# Fitting a helical minibinder to a Pseudoalteromonas orphan protein

A helical surface that mixes hydrophobic side chains with carboxylates and amides poses a chemical problem. A binder gains by shielding the nonpolar groups from water, but pays for any polar group it buries without a partner. Our target, an orphan protein from Pseudoalteromonas, presents such a surface to a minibinder of 76 residues.

Target sequence: MTDIATQLANAPKHVQLAIDLIMLLEQHELAPNDVIAALDIVKADFIAKEKSAAVRNKNHITGSQSCSVES

Starting binder: SNPEEERIRRLVTIFYDNGERVREAKKNGASPEEIQILFLYHIRVFQTLMKEAKDGKIKEEVKRGFREIEELVKQN

The two are predicted to dock like this:
């Protein structure tokens, strides 16, 4: 039988993250429109980061210049 | 009066508001995916209250409220 903790753990990672973010934000007395505006900024930032990662992946396939970080 | 008790009261308010959101979504015929997300969030708040609330009356009320919503979600 699947308990509720297992249901949460089996949700997609982005759902789990969103749920944690919603709970964190709701513990503060924030107006919904302020939260929406802030999340728009956050979304734009991660879109930019995603584009930069895609460019870096192209350069990594061809990139002889920034290889080799040893553990 | 103390900040920890105020935080718990706020979480209880969030909990009951979330329960009402699930009821309304179910009544309005929201998609199973939408209802599941609301219920998962309800679970998250429930777990936090069961872990952090110290007042047994609060815990028992929250448990009872959660079972009602869980039964409603299962009635698909």
């Amino acid at each position: 039988m699947t308990d509720i903790a297992t249901q949460l753990a089996n949700a997609p990672k982005h759902v789990q993250l969103a749920i944690d973010l919603i709970m964190l934000l709701e513990q503060h007395e924030l107006a919904p429109n302020d939260v929406i505006a802030a999340l728009d900024i956050v979304k734009a930032d991660f879109i930019a980061k995603e584009k930069s990662a895609a460019v870096r992946n192209k350069n990594h396939i061809t990139g002889s210049q920034s290889c080799s970080v040893e553990s | 009066s103390n900040p920890e008790e105020e935080r718990i009261r706020r979480l209880v308010t969030i909990f009951y508001d979330n329960g009402e959101r699930v009821r309304e979504a179910k009544k309005n015929g929201a998609s199973p995916e939408e209802i599941q997300i609301l219920f998962l969030y309800h679970i998250r708040v429930f777990q936090t209250l069961m872990k952090e609330a110290k007042d047994g009356k609060i815990k028992e009320e929250v448990k009872r409220g959660f079972r009602e919503i869980e039964e409603l979600v299962k009635q698909n």

All structures and binding effects here come from computation rather than experiment.

At the start, binder helix 2 lays Leu40, Tyr41, Ile43, Arg44, Phe46 and Thr48 across a nonpolar strip formed by target Ile4, Leu8, Ile19, Ile22 and Met23. Helix 1 meets target Glu26 and Gln27, while Phe66 of helix 3 reaches target Ile4. Each mutant is built from and compared with the reference, the best design up to that point.

## Y16F and L49I

Together, Y16F and L49I are expected to leave affinity essentially unchanged. Neither binder position holds a steady contact with the target, before or after. Removing a hydroxyl in helix 1 and shifting a branch point in helix 2 appear to be tolerated, but the starting design remains the reference.

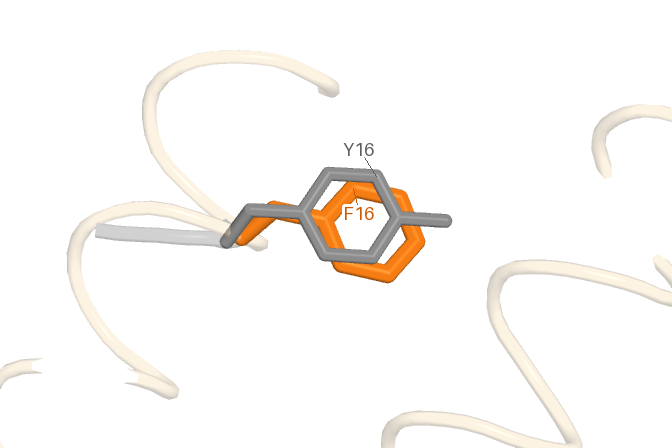
Y16F is shown with the old side chain gray and the new one orange; target residues, blue in other close-ups, are too distant to appear. Each close-up shows one of several predicted models, with close polar atoms joined by dashes; a bond that most other predictions lack is treated as absent in the text.

## I14N and L40T

The mutant carrying I14N and L40T is expected to have reduced affinity. Binder Leu40 rests against target Gln7, Leu8 and Ile19, whereas the shorter, more polar Thr40 reaches only Ile19. Binder Asn14 merely grazes target Glu26, against which Ile14 packs. New contacts form with target Val15 and Gln7, but hydrogen bonds to Glu26 and Gln27 disappear, suggesting a poorer fit overall.

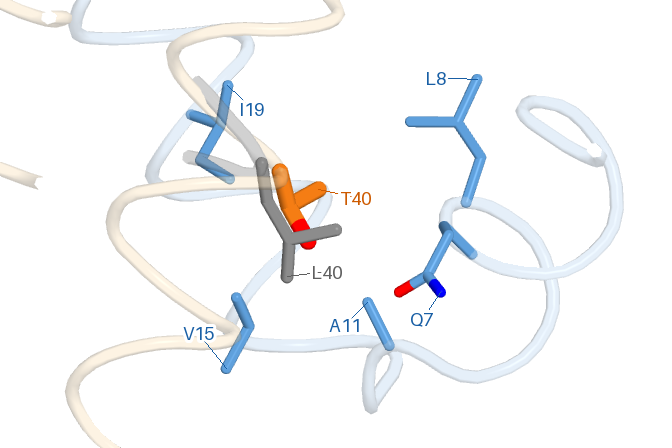
L40T is shown beside target Gln7, Leu8, Ala11, Val15 and Ile19.

## L40A and R44K

Combining L40A with R44K is expected to reduce affinity. In the reference, binder Arg44 lies along target Leu8, Ile19 and Met23 and forms a salt bridge with Asp20, while binder Leu40 covers adjoining surface. The mutant cannot be placed reliably on the target, so lost packing is only a plausible explanation.

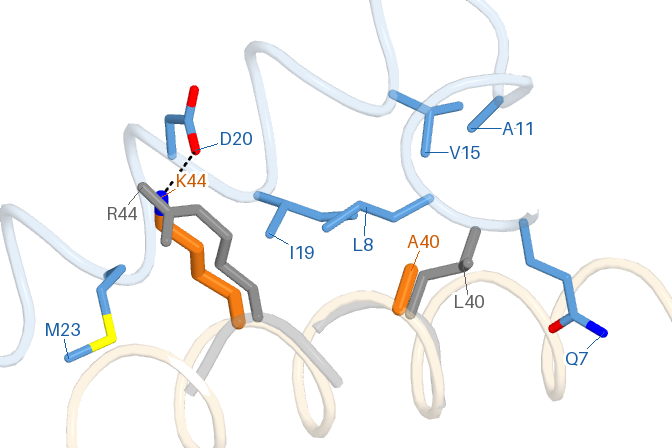
R44K and L40A appear with target residues including Leu8, Ile19, Asp20 and Met23.

## L40F and Y41N

Reduced affinity is expected from L40F with Y41N. Binder Phe40 keeps the leucine's partners and adds target Ala11 and Val15. However, binder Tyr41 spans target Ile19, Ile22, Met23 and Glu26, hydrogen-bonding to the last, and Asn41 retains only Ile22. The wider reach at position 40 apparently cannot make up for a ring that serves both nonpolar and polar partners.

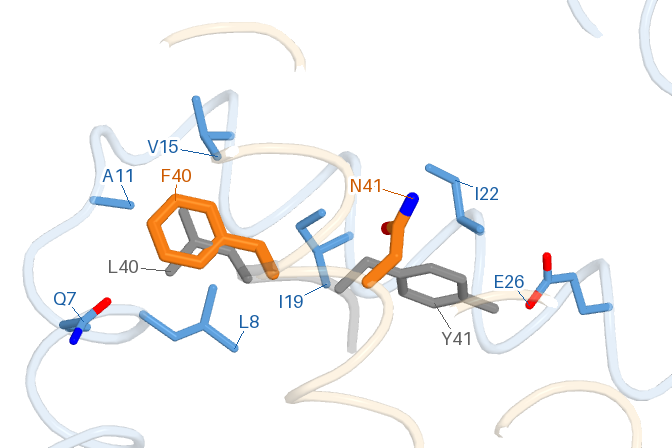
L40F and Y41N are shown with target residues including Leu8, Val15, Ile19, Ile22 and Glu26.

## Y41H and F66R

The replacements Y41H and F66R are expected to reduce affinity. Binder His41 still touches target Ile22 and hydrogen-bonds to Glu26, but gives up Ile19 and Met23. Binder Thr48 also loses target Met23. This suggests that the hydrogen bond alone is insufficient, although binder Arg66 may contribute by bringing a charged side chain against target Ile4.

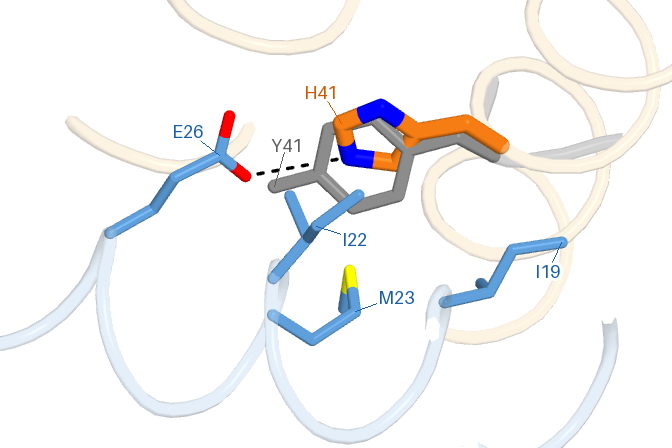
Y41H appears with target Ile19, Ile22, Met23 and Glu26.

## R7A and T48I

With R7A and T48I, affinity is expected to fall. Binder Ala7 cannot make the hydrogen bond that Arg7 donates to target Gln27. Binder Ile48 meets target Met23 as threonine does, gaining no new partner. The missing hydrogen bond is the visible loss, but either replacement could be responsible.

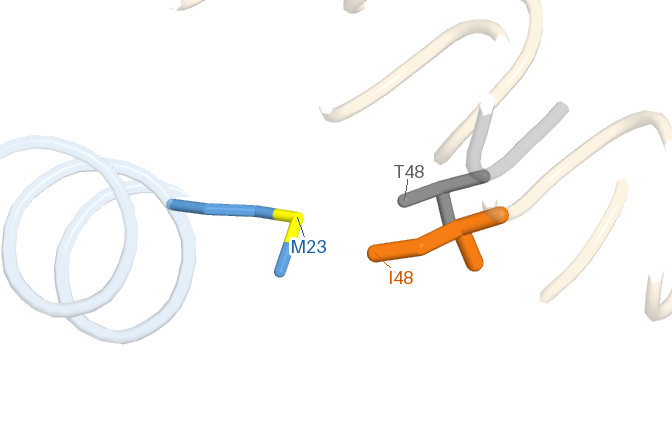
T48I is shown next to target Met23.

## V22I and K57R

Pairing V22I with K57R is expected to enhance affinity. These binder positions, in helices 1 and 3 respectively, have no lasting target contact in either form, so the contacts do not explain the gain. Both conservative replacements are carried forward in the new reference.

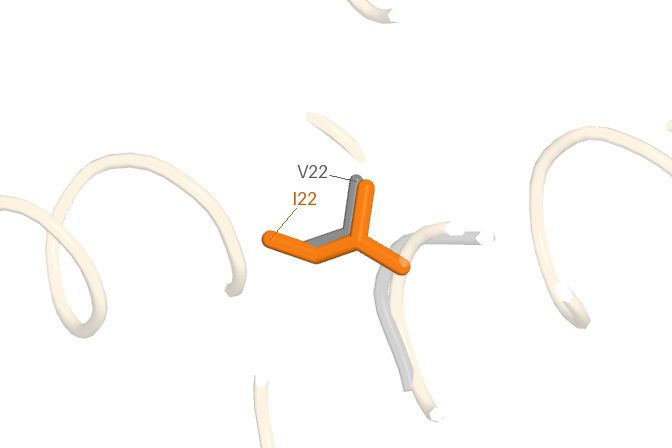
The binder replacement V22I is shown with no target residue near enough to draw.

## I43F and F46M

Introducing I43F and F46M is expected to reduce affinity. In the reference, binder Ile43 fits against target Ile4, Gln7 and Leu8, and Phe43 exchanges Gln7 for Ala5. The flexible Met46 of the binder loses the hold that Phe46 has on target Ile4. Binder Phe39 and Leu40 now touch that residue, but the rearranged packing seems a poorer match.

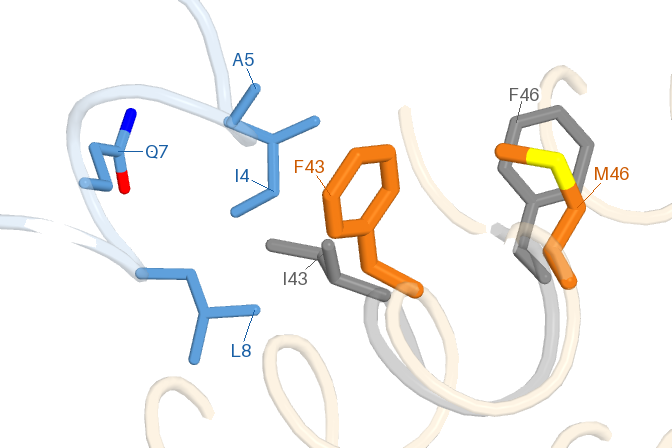
I43F and F46M appear with target Ile4, Ala5, Gln7 and Leu8.

## R10N and L40V

A large reduction in affinity is expected for R10N with L40V. In the current reference, binder Arg10 hydrogen-bonds to the backbone of target Gln27 and pairs with the charge of Glu29. Asparagine is shorter and neutral, and valine has less reach than leucine toward target Leu8 and Ile19. Both regions may suffer, although the mutant's binding geometry is too uncertain to tell.

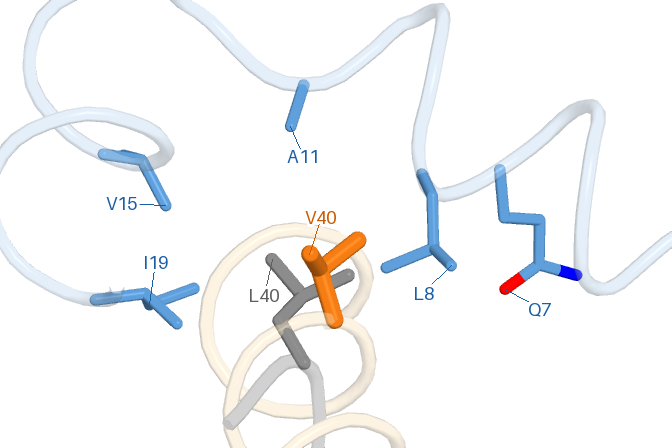
L40V is shown with target Gln7, Leu8, Ala11, Val15 and Ile19.

## Y41H and I43L

Y41H and I43L together are expected to reduce affinity sharply. Binder His41 again keeps the hydrogen bond to target Glu26 while losing Ile19 and Met23, and binder Leu43 holds only target Ile4. Binder Arg7, Arg10 and Leu11 also lose interactions with target Gln27, which suggests that altered packing on helix 2 can unsettle helix 1.

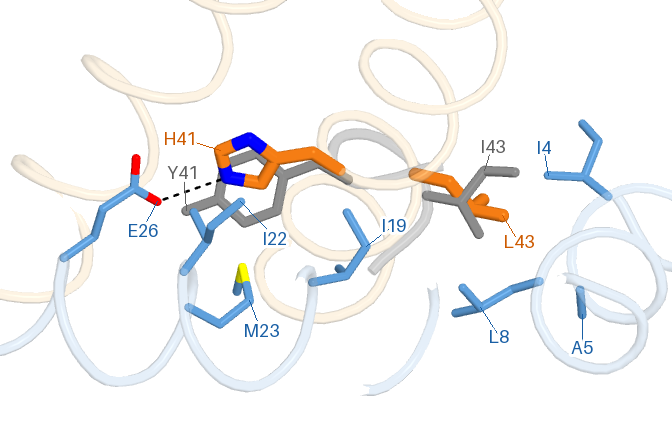
Y41H and I43L appear with target residues including Ile4, Leu8, Ile19, Met23 and Glu26.

## R10K and T48I

The mutant with R10K and T48I is expected to have greatly reduced affinity. Binder Lys10 preserves the salt bridge to target Glu29 but loses the packing and backbone hydrogen bond at Gln27. Charge alone may therefore be no substitute for arginine's broad guanidinium group. Binder Ile48 still contacts target Met23, yet it has now appeared in two unfavorable mutants and may carry its own cost.

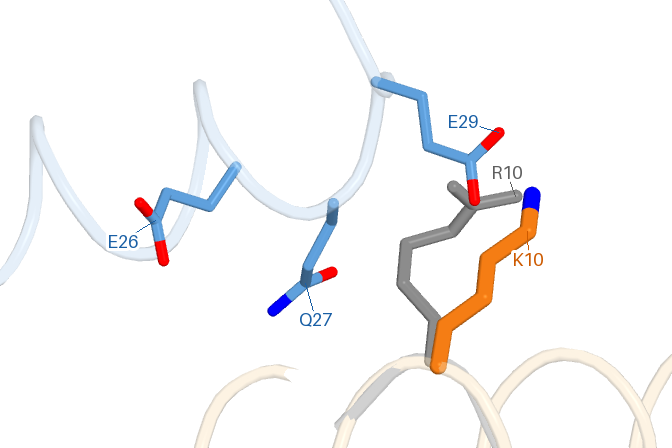
R10K is shown beside target Glu26, Gln27 and Glu29.

## I37F and K74R

Enhanced affinity is expected from I37F with K74R. On binder helix 2, Ile37 only brushes target Ile19, whereas Phe37 covers target Val15, Ile19 and Ile22. The larger ring plausibly buries more of this hydrophobic patch. Binder Arg74 also reaches target Met1 from helix 3, and binder Leu11 gains target Met23, so the credit cannot be assigned to one change. Both replacements enter the reference.

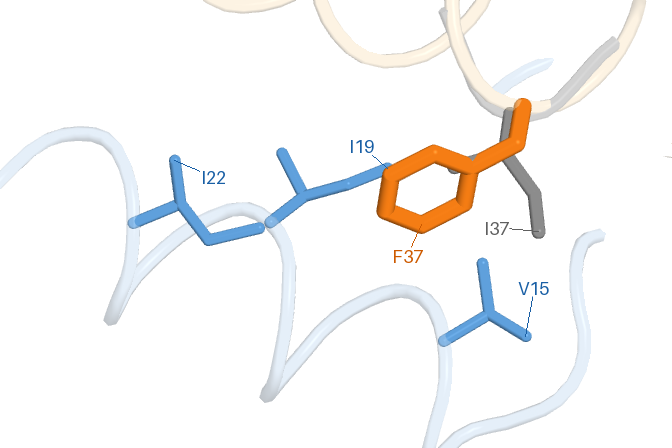
I37F appears with target Val15, Ile19 and Ile22.

## R10Y and R44K

Making R10Y and R44K is expected to reduce affinity. Binder Tyr10 loses the salt bridge to target Glu29, and its backbone partner shifts from target Gln27 to Glu26. Binder Lys44 keeps the arginine's partners, including target Asp20. Elsewhere, binder Ile14 and Val45 lose target Gln27 and Met23, respectively. The lost charge pair and looser packing may both matter.

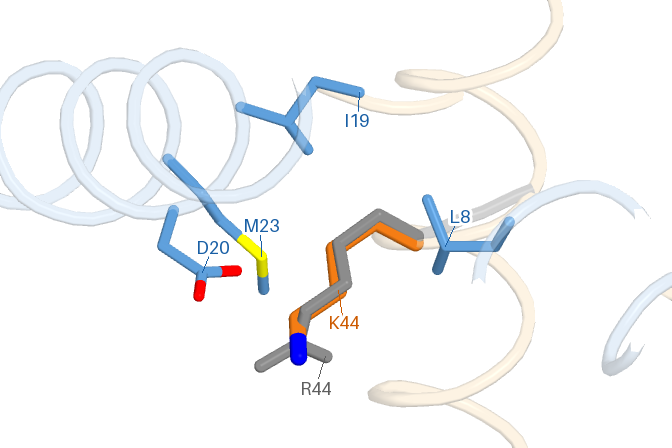
R44K is shown with target Leu8, Ile19, Asp20 and Met23.

## Y41N and R44Y

Affinity is expected to drop steeply with Y41N and R44Y. Binder Asn41 touches only target Ile19. Binder Tyr44 maintains the nonpolar contacts but offers target Asp20 a neutral hydrogen bond in place of a salt bridge. Binder Leu11 and Ile14 also part from target Gln27. The mutant probably sacrifices central packing and charge complementarity at once.

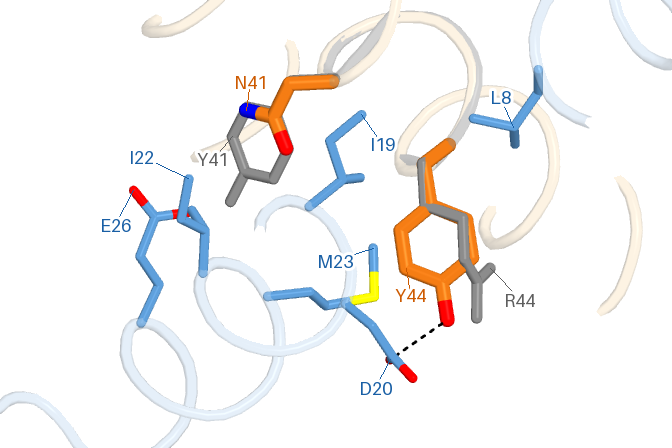
R44Y and Y41N appear with target Leu8, Ile19, Asp20, Ile22, Met23 and Glu26.

## D17R and Q47L

The combination of D17R and Q47L is expected to enhance affinity. On binder helix 1, Asp17 has no steady target partner, whereas the longer, oppositely charged Arg17 forms a salt bridge with target Glu26. On helix 2, Gln47 skims target Ile4, Ala5 and Leu8, while the nonpolar Leu47 settles against Ala5. Together these gains seem to outweigh the loss of the salt bridge between binder Arg10 and target Glu29. This mutant becomes the reference.

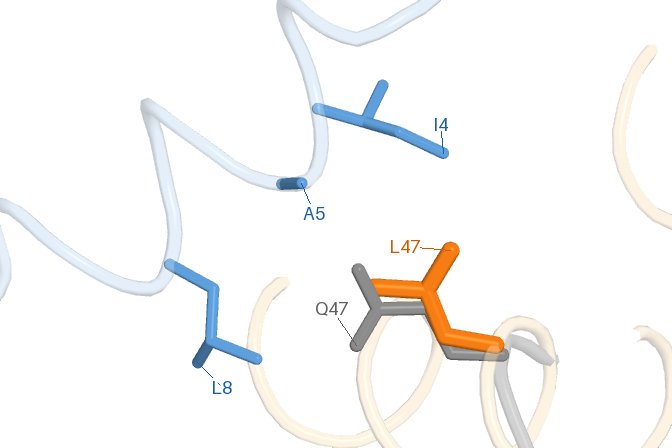
Q47L is shown beside target Ile4, Ala5 and Leu8.

## R7E and R10Y

R7E with R10Y is expected to reduce affinity. Both binder arginines hydrogen-bond to target Gln27 in the reference. Glu7 scarcely reaches it, and Tyr10 lies against target Gln27 and Glu29 without a hydrogen bond. Making the binder more negative near this acidic edge may add to the penalty. The reference is retained.

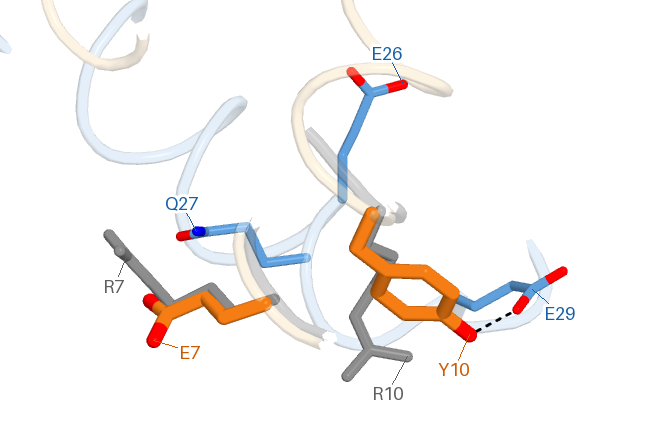
R10Y and R7E appear with target Glu26, Gln27 and Glu29.

## What this target wants from a binder

The best design carries V22I, K57R, I37F, K74R, D17R and Q47L, which together are expected to enhance affinity greatly over the start.

Final binder: SNPEEERIRRLVTIFYRNGERIREAKKNGASPEEIQFLFLYHIRVFLTLMKEAKDGRIKEEVKRGFREIEELVRQN

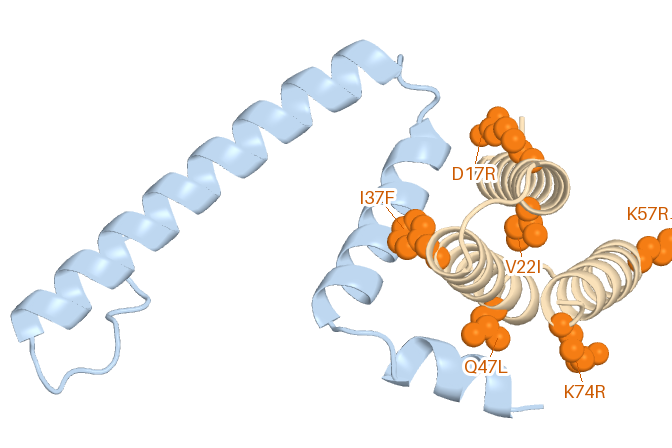
The final complex is shown with the target pale blue, the binder pale orange and the side chains that differ from the start as orange spheres.

The predictions favor a binder whose helix 2 covers the hydrophobic strip closely. Aromatic Phe37 and Tyr41 lie over target Ile19 and Ile22, and aliphatic Leu40 and Ile43 over target Gln7 and Leu8. Binder Phe46 and Phe66 cover target Ile4, Leu47 meets target Ala5, and Leu11, Val45 and Thr48 adjoin target Met23.

For the polar groups, the predictions favor long hydrogen-bond donors, especially arginine. Binder Arg44 pairs with target Asp20, Arg17 and Tyr41 with target Glu26, and Arg7 and Arg10 with target Gln27.

Because the replacements come in pairs, each single-position preference remains an inference. With that caution, the predictions argue against shortening binder Leu40, exchanging Tyr41 for a smaller polar residue, reshaping Ile43, placing isoleucine at position 48, or giving up the arginines at positions 7, 10 and 44. They favor keeping these central contacts and adding nonpolar packing and complementary charge around them.